Side-chain substitutions in an antibody Fv directed at a cupin domain

The target is a cupin type-2 domain-containing protein from Gammaproteobacteria, possibly a single domain of it: MEQTNVAKQWAGRGFSCAIWTDPPGRVWADFVHDADEIVMLIDGEIEVSFRGRTLHPQPGEEVLIPAGTSHTVRNIGKTTNHWYCGYRLARSE

The starting Fv, with its heavy chain (HC) and light chain (LC) each numbered sequentially: VH: QVQLVQSGAEVKKTGSSVKVSCKASGYGFDIDNVHWVRQAPGQALEWMGHFDDEEDEAKYNDKFKGRVTLTVDRSMSTAYMELSSLRSEDTAMYYCKTDGPGVSYWGQGTMVTVSS VL: DIVMTQSPDSLAVSLGERATINCKSSQSLYNPGSLINELTWYQQKPGQPPKLLIYWALFRASGVPDRFSGSGSGTDFTLTISSLQAEDVAVYYCQNNYSSPYTFGQGTKVEIK

A model of the two together, with the target as the first chain:
């Protein structure tokens, strides 16, 4: 896969960058990752919930989810969405 | 709670076909991008193919030479794997699975026993 | 096809000691666009489906104890269990997720010595 501008920016910050595609109504509930995660909507609608917060970021807005934090990602729209998901590649010691 | 629930065990004769179903259950999780993996008794896992929801078509491991057909019924949230021209070496546990960000959901497995 | 070769085929380790499992791929699993090695580790206990353990070579799946860690890049990958517990007796598989067919290694059986 060739790098996008987002992938290049995230690589410079030490993050991976993958694209996810979710059909309407998809829920990824109560995930926990051992690395910091960035979520950023490309198109459609997305809901990101963690630490008692519920966010509806617009396309291009980054949401940072700290390592070890339970979070839920939903496609709340009526269309398929696409979003970037990146994980910090180097674990802090 | 997301679960993939597969159809029950099958006993088949050589030369026949088997069709295994895999139904997603759980709020907010319709069946999507299902992979099929099999495991003969005491053997390693073997990838058979997957249904690519974006292209709306199946992709197969060439090892099976067109004996496998993968389909999806989105109205039933159910994926299907059909294996034709069964041989004794097709005796295996057949699994469906789907992956998400940092998660993998597997069906419970369907034992298919092929005898002459 | 990418061939995945695990070593050893079986391993006996005393409780509380380190277990190390190697996986080699016949070609690189590194995606320079994402900076990810598309290598997955699974644990399979008798009578159960495989369970995701490590994804993208490095990251523990949710609920996986921190005694499990993954490392490596390119063609050489390692799964480490830092302090073996009785419940870790299982067969471990690596899988190529880089390109179809998404092949598995032959498996490594871990037992208590």

All structures and binding outcomes described here are computed rather than measured.

The first variant changes LC Ser62 to Met in CDR-L2, where the serine only grazes target Val32. It is predicted to bind better than the starting design and becomes the incumbent, the running best against which variants are compared. Met62 packs against target Phe31, although HC Val103 loses contact with target Trp28. The long, flexible nonpolar side chain probably reaches an aromatic surface that serine cannot.

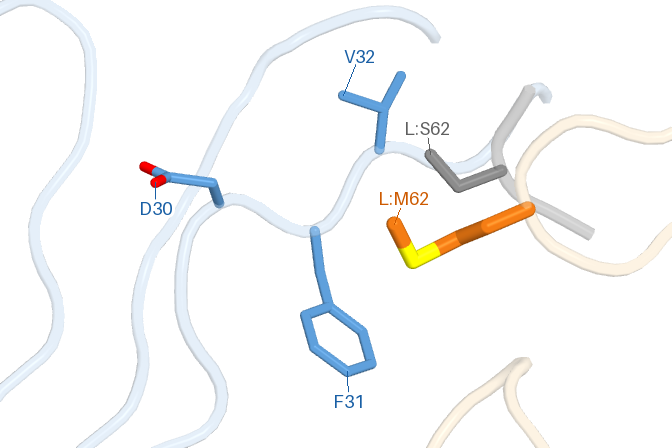
LC Ser62 to Met beside target Asp30, Phe31 and Val32, with the old side chain in gray, the new one in orange and target residues in blue. Throughout, dashed lines are the polar contacts of just the one model drawn; only those that persist from model to model count as bonds in the text.

HC Gly28 in CDR-H1 forms a backbone-to-backbone hydrogen bond with target Val27. Changing Gly28 to Ala gives a variant predicted to bind worse. Ala28 and HC Tyr27 both pack on target Val27, but the hydrogen bond disappears and HC Phe29 leaves target Trp28. Even a methyl group may disturb a loop conformation that glycine adopts easily.

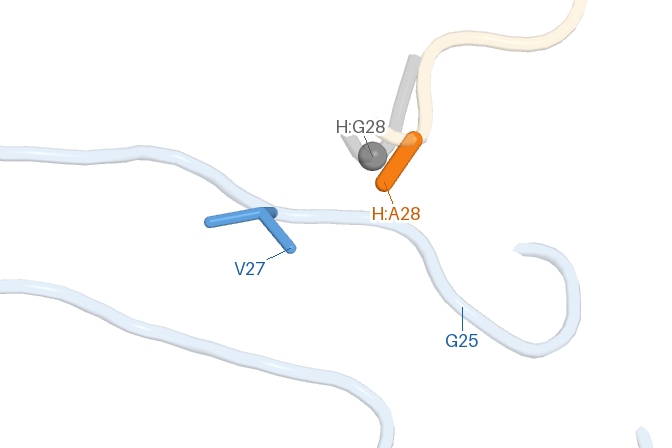
HC Gly28 to Ala, with target Gly25 and Val27.

In CDR-H3, HC Gly100 lies in marginal contact with target Trp20 and Trp28. With Gly100 changed to Leu, the Fv is predicted to bind far worse, and no reliable model of the complex emerges. Leucine ordinarily suits aromatic neighbours, so the likely difficulty is a lack of room or a need for glycine's backbone freedom.

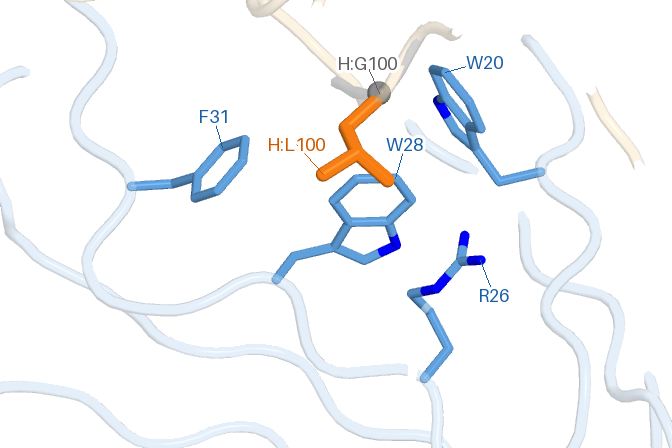
HC Gly100 to Leu, overlaid on the incumbent's pose, with target Trp20, Arg26, Trp28 and Phe31.

The next variant combines HC Gly100 to Gln, beside the same tryptophans, with LC Ser34 to Phe in CDR-L1, where the serine's backbone hydrogen-bonds to that of target Cys17. It is predicted to bind much worse, and its placement on the target is uncertain. The leucine result makes position 100 a plausible cause, but the effect of Phe34 cannot be separated.

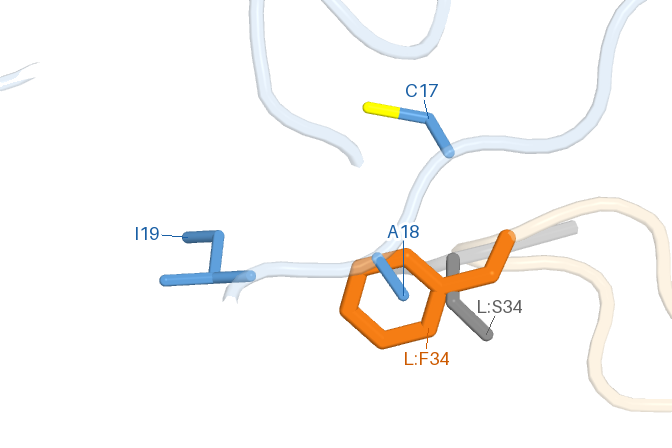
LC Ser34 to Phe, with target Cys17, Ala18 and Ile19.

HC Gly100 to Tyr, made alone, offers an aromatic ring where glycine skims target Trp20 and Trp28. This variant is also predicted to bind far worse, without a dependable pose. Aliphatic, polar and aromatic replacements have now all accompanied large losses, which suggests that the obstacle is the added side chain rather than its particular chemistry.

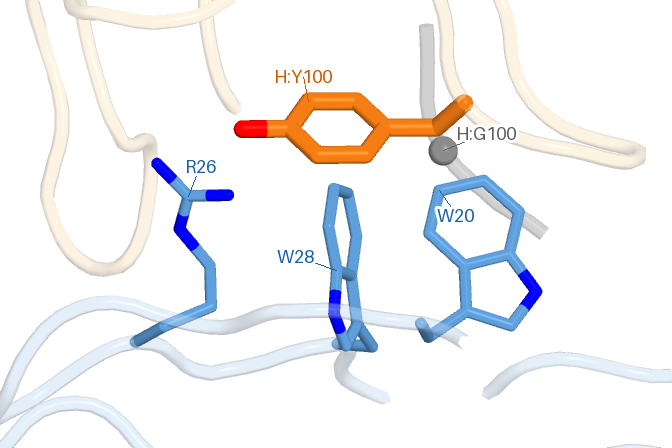
HC Gly100 to Tyr, overlaid on the incumbent's pose, with target Trp20, Arg26 and Trp28.

HC Asp32 in CDR-H1 packs on target Pro23 and forms a salt bridge with target Arg26. Lengthening Asp32 to Glu yields an Fv predicted to bind worse. Both interactions survive, and some packing and backbone hydrogen bonding are gained around target Arg26 and Val27. However, the carboxylate now lies near target Asp22, and repulsion between the acids may outweigh those gains.

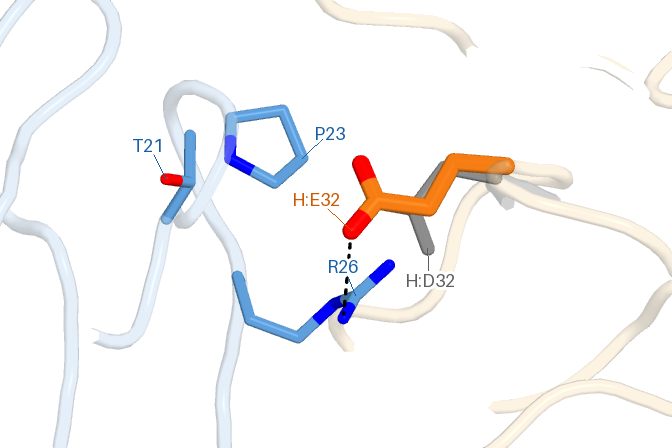
HC Asp32 to Glu, with target Thr21, Pro23 and Arg26.

Another variant changes HC Gly28 to Phe, at the backbone hydrogen bond to target Val27. It is predicted to bind worse than the incumbent. The bond is lost, the ring only brushes target Gly25 and Arg26, and HC Phe29 again parts from target Trp28. Small and large side chains thus have similar consequences, consistent with a loop shape that depends on glycine.

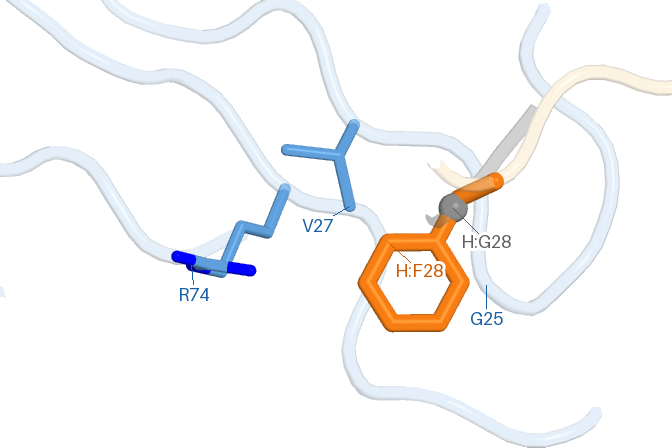
HC Gly28 to Phe, with target Gly25, Val27 and Arg74.

HC Tyr27 to Phe removes the hydroxyl from a CDR-H1 residue that hydrogen-bonds to target Arg74. The variant is predicted to bind about as well as the incumbent, which stays in place. Phe27 makes no persistent target contact, and the backbone bond between HC Gly28 and target Val27 also goes. Neither bond appears essential, so losing the latter cannot by itself explain the results at position 28.

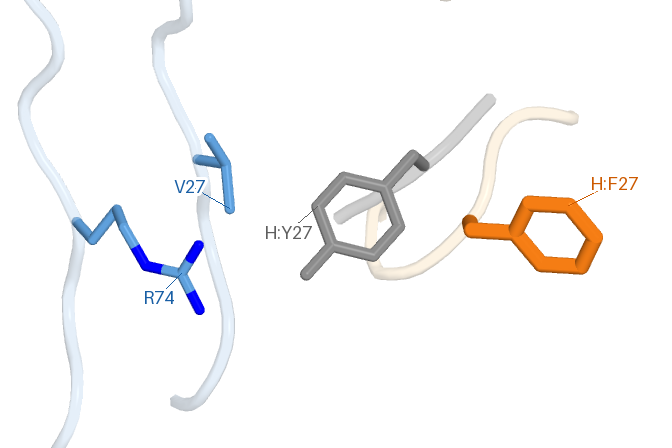
HC Tyr27 to Phe, with target Val27 and Arg74.

HC Gly28 to Asn is next paired with HC Pro101 to Gly. The glycine bonds to the backbone of target Val27, while the proline, in CDR-H3, packs against target Trp20, Trp28 and Phe31. Together they are predicted to bind far worse, and the complex cannot be modelled with confidence. Removing the proline ring plausibly costs both aromatic packing and loop rigidity, although position 28 is already known to be sensitive.

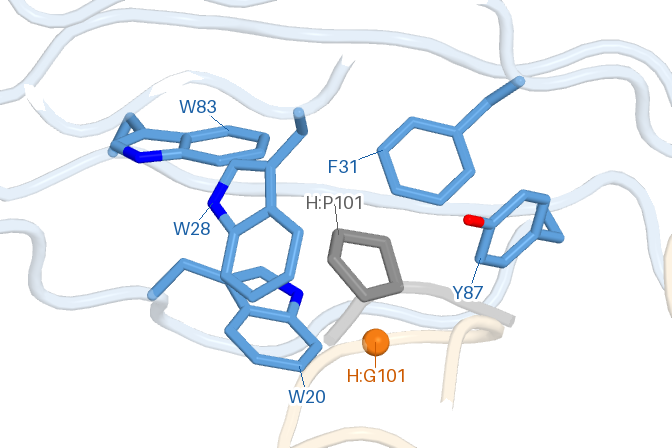
HC Pro101 to Gly, with target Trp20, Trp28, Phe31, Trp83 and Tyr87.

LC Gly33 in CDR-L1 makes only glancing contact with target Ala7 and Cys17. The Gly33 to Ile variant is predicted to bind better and becomes the incumbent, retaining LC Met62. Ile33 packs on Gln3 in the target's N-terminal helix, and HC Tyr27 gains packing on target Val27. This glycine seems to have free space beside it, where a branched nonpolar side chain can cover additional surface.

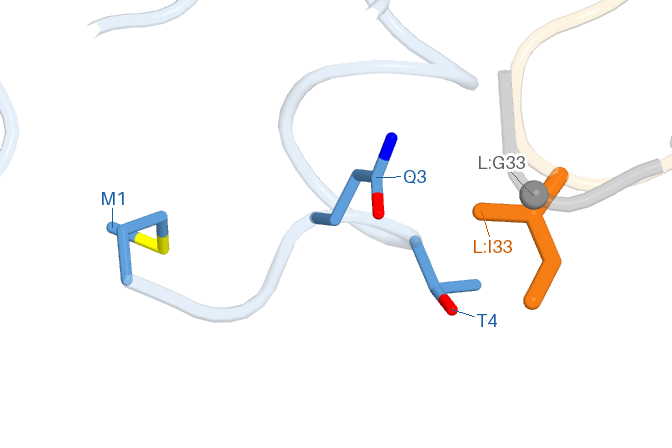
LC Gly33 to Ile, with target Met1, Gln3 and Thr4.

The following variant carries HC Pro101 to His and LC Ile36 to Lys. In the incumbent, the proline rests on target Trp20 and Trp28, and the CDR-L1 isoleucine on target Ser16. The pair is predicted to bind much worse, leaving no trustworthy pose to inspect. Both substitutions put polar groups in place of nonpolar packing, and either could be responsible.

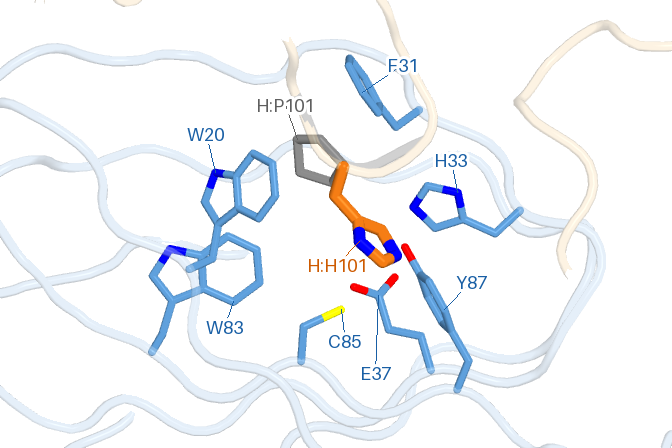
HC Pro101 to His, overlaid on the incumbent's pose, with nearby target residues including Trp20, Phe31, His33, Trp83 and Tyr87.

HC Phe29 to Leu alters a CDR-H1 residue that packs on target Arg26 and Trp28. The resulting Fv is predicted to bind worse. Leu29 scarcely reaches the arginine and no longer meets the tryptophan, while HC Tyr27 loses its hydrogen bond to target Arg74. A flat aromatic ring probably lies against these planar side chains more effectively than a smaller, branched group.

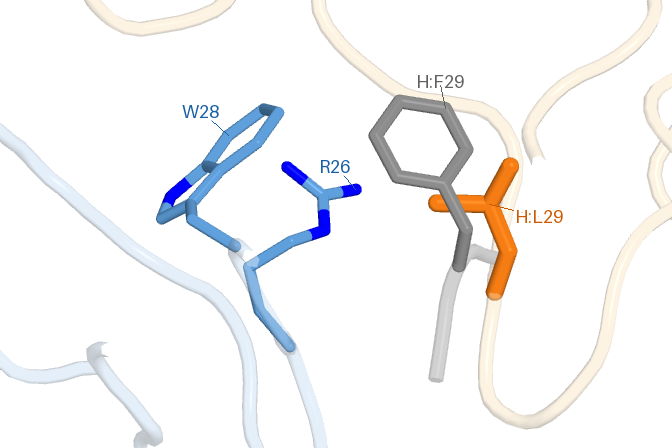
HC Phe29 to Leu, with target Arg26 and Trp28.

Two CDR-H1 substitutions are then made together, HC Asp30 to Thr and HC Asp32 to Trp. Asp30 has a backbone hydrogen bond with target Arg26, and Asp32 forms a salt bridge with that arginine while packing on target Pro23. This variant is predicted to bind better, and both substitutions join the incumbent. Thr30 keeps the hydrogen bond. Trp32 packs on target Pro23 and Thr80 and hydrogen-bonds to the backbone of target Thr21, while the salt bridge and the contact of HC Phe29 with target Trp28 are lost. The indole's broad surface may more than replace the ion pair, but neither substitution is tested alone.

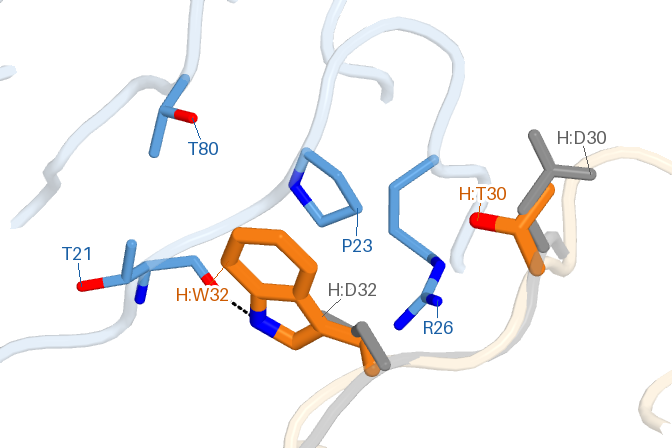
HC Asp32 to Trp and HC Asp30 to Thr, with target Thr21, Pro23, Arg26 and Thr80.

LC Ile36 to Asp places an acid where isoleucine packs on target Ser16. The new variant is predicted to bind worse. Asp36 only grazes target Cys17, LC Ser34 loses its backbone bond to that cysteine, and LC Leu35 moves from target Ala11 to Lys8. Further afield, HC Pro101 leaves target Phe31, though HC Phe29 regains target Trp28 and LC Phe59 reaches target Ser16. A charge without an evident partner probably unsettles CDR-L1.

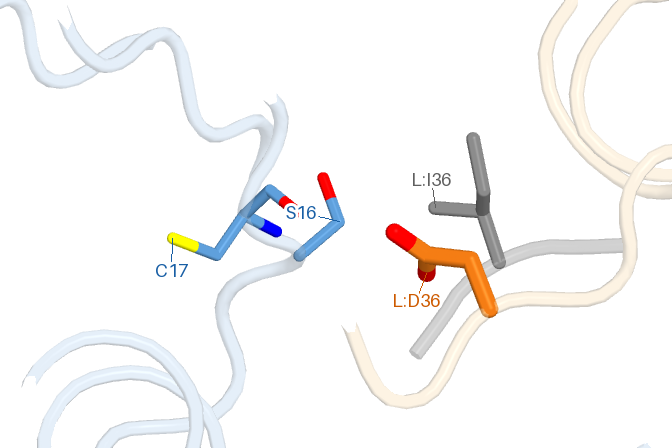
LC Ile36 to Asp, with target Ser16 and Cys17.

HC Glu54 in CDR-H2 packs on target Thr21 and His82 and hydrogen-bonds to the histidine. Glu54 to Asp is combined with HC Pro101 to Gly, at the contact with target Trp20, Trp28 and Phe31. The combination is predicted to bind far worse. Asp54 packs on and hydrogen-bonds to target Thr21 but no longer reaches His82, and Gly101 merely brushes target Trp20, Phe31 and His33. HC Gly28 and LC Ile36 also lose their contacts with target Arg26 and Ser16, respectively. Both shortened residues give up interactions, so both may contribute.

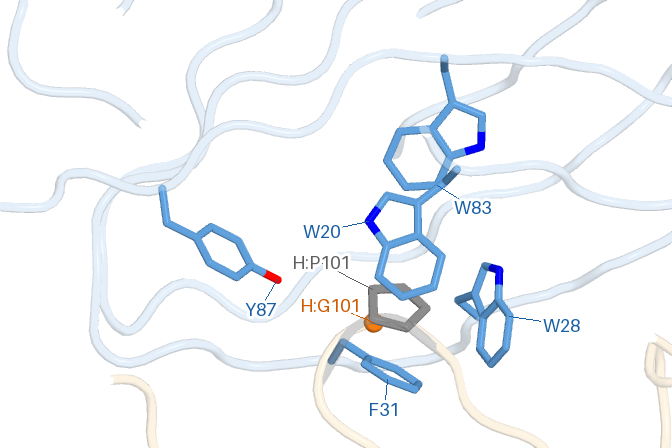
HC Pro101 to Gly, with target Trp20, Trp28, Phe31, Trp83 and Tyr87.

A further variant joins HC Pro101 to Tyr, against the same aromatic cluster, with LC Leu35 to Arg, at a CDR-L1 residue that packs on target Ala11. It is predicted to bind far worse and adopts no credible pose. Tyrosine may be too large for the proline's site, and arginine may suit the small nonpolar helix contact poorly, but their effects cannot be distinguished.

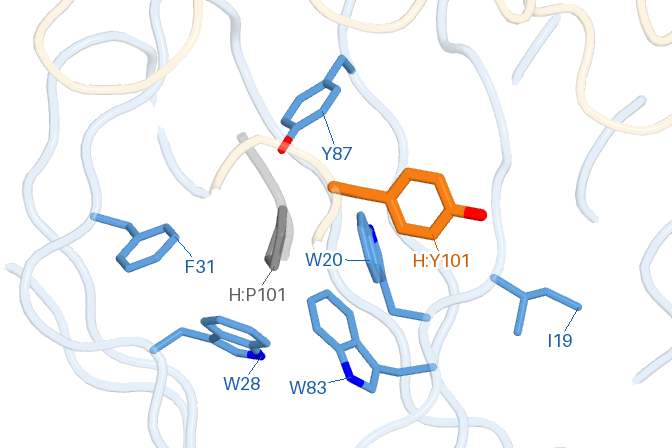
HC Pro101 to Tyr, overlaid on the incumbent's pose, with target Ile19, Trp20, Trp28, Phe31, Trp83 and Tyr87.

HC Phe29 to Leu returns alongside HC Pro101 to Thr. The phenylalanine now packs only on target Arg26, and the proline on target Trp20, Trp28 and Phe31. This Fv is predicted to bind much worse. Its pose shifts, Leu29 has no stable contact, and Thr101 retains only target Trp20. Packing is also lost at target His82, Ser16 and Ala35. Because Leu29 alone caused a smaller loss in an earlier incumbent, the proline's replacement probably adds to the damage.

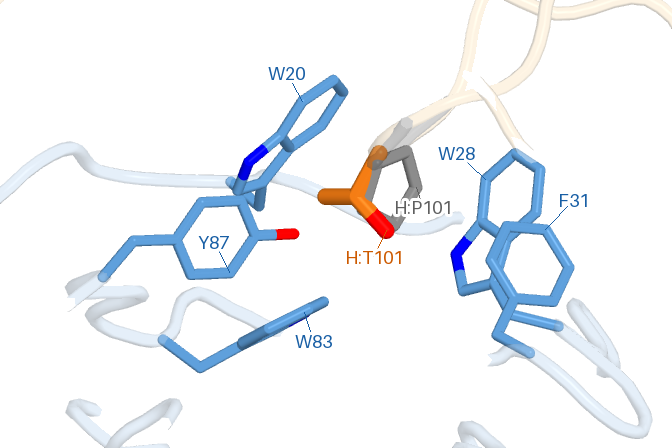
HC Pro101 to Thr, with target Trp20, Trp28, Phe31, Trp83 and Tyr87.

In CDR-L2, LC Phe59 to Gln is made with LC Arg60 to Lys. Phe59 packs on target Ala35 and Tyr87, and Arg60 both packs on target Asp34 and forms a salt bridge with it. Predicted binding is essentially unchanged, and the incumbent is kept. Gln59 still lies against the tyrosine and Lys60 preserves the salt bridge, which may explain the tolerance. LC Met62 gains packing on target Val32, whereas LC Asp66 approaches the like-charged target Asp34, LC Leu35 leaves target Ala11, and LC Tyr55 loses its hydrogen bond to target Tyr87.

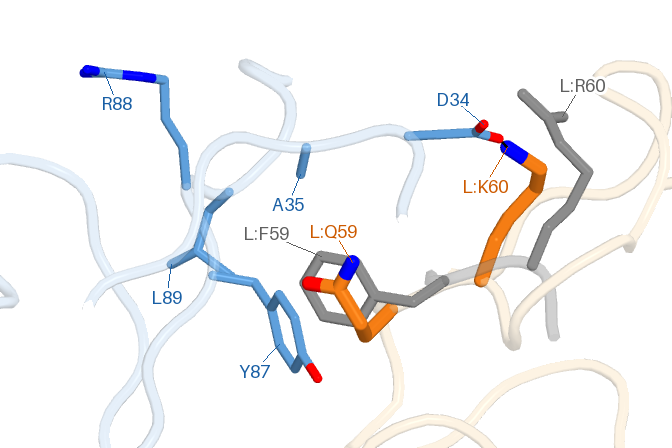
LC Phe59 to Gln and LC Arg60 to Lys, with target Asp34, Ala35, Tyr87, Arg88 and Leu89.

The best design overall therefore carries LC Ser62 to Met, LC Gly33 to Ile, HC Asp30 to Thr and HC Asp32 to Trp. It is predicted to bind far better than the starting Fv, and its interface is modelled with confidence.

Its sequence is: VH: QVQLVQSGAEVKKTGSSVKVSCKASGYGFTIWNVHWVRQAPGQALEWMGHFDDEEDEAKYNDKFKGRVTLTVDRSMSTAYMELSSLRSEDTAMYYCKTDGPGVSYWGQGTMVTVSS VL: DIVMTQSPDSLAVSLGERATINCKSSQSLYNPISLINELTWYQQKPGQPPKLLIYWALFRAMGVPDRFSGSGSGTDFTLTISSLQAEDVAVYYCQNNYSSPYTFGQGTKVEIK

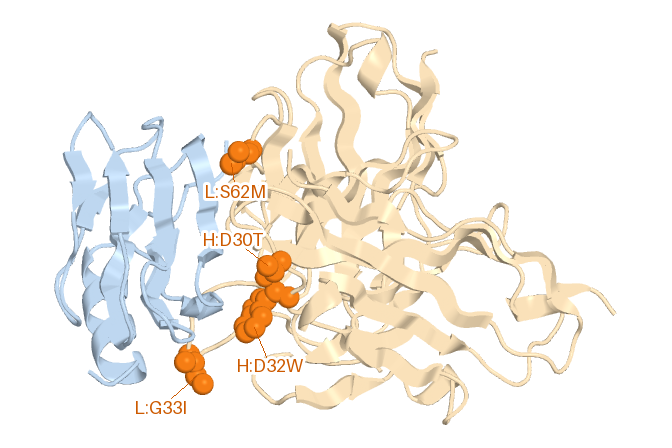
The whole final complex, with the target in pale blue, the binder in pale orange and side chains that differ from the start as orange spheres.

The predictions favor a compact CDR-H3 against target Trp20, Trp28 and Phe31, with glycine at HC 100 and proline at HC 101. Every variant altering either is predicted to bind far worse, although the proline is never changed alone. Along target Arg26 and Val27, they favor glycine at HC 28 and an aromatic ring at HC 29, while the hydroxyl of HC Tyr27 appears dispensable. Near target Thr21, Pro23 and Thr80, the preferred combination is HC Trp32 with Thr30. HC Glu54 is best kept for its reach to target His82, though that evidence comes from a paired substitution.

On the light chain, the predictions favor nonpolar side chains that extend the interface: Met62 on target Phe31 and Ile33 on target Gln3, beside the existing Leu35 on target Ala11 and Ile36 on target Ser16. LC Tyr55 and Trp56 cover target Tyr87 in the models but are untested. LC 59 and 60 accept glutamine and lysine together, with a positive charge still facing target Asp34. The changes to avoid are added bulk at HC 28 or 100, loss of the proline at HC 101, a smaller aliphatic residue at HC 29, a longer acid at HC 32 near target Asp22, and a charge at LC 36.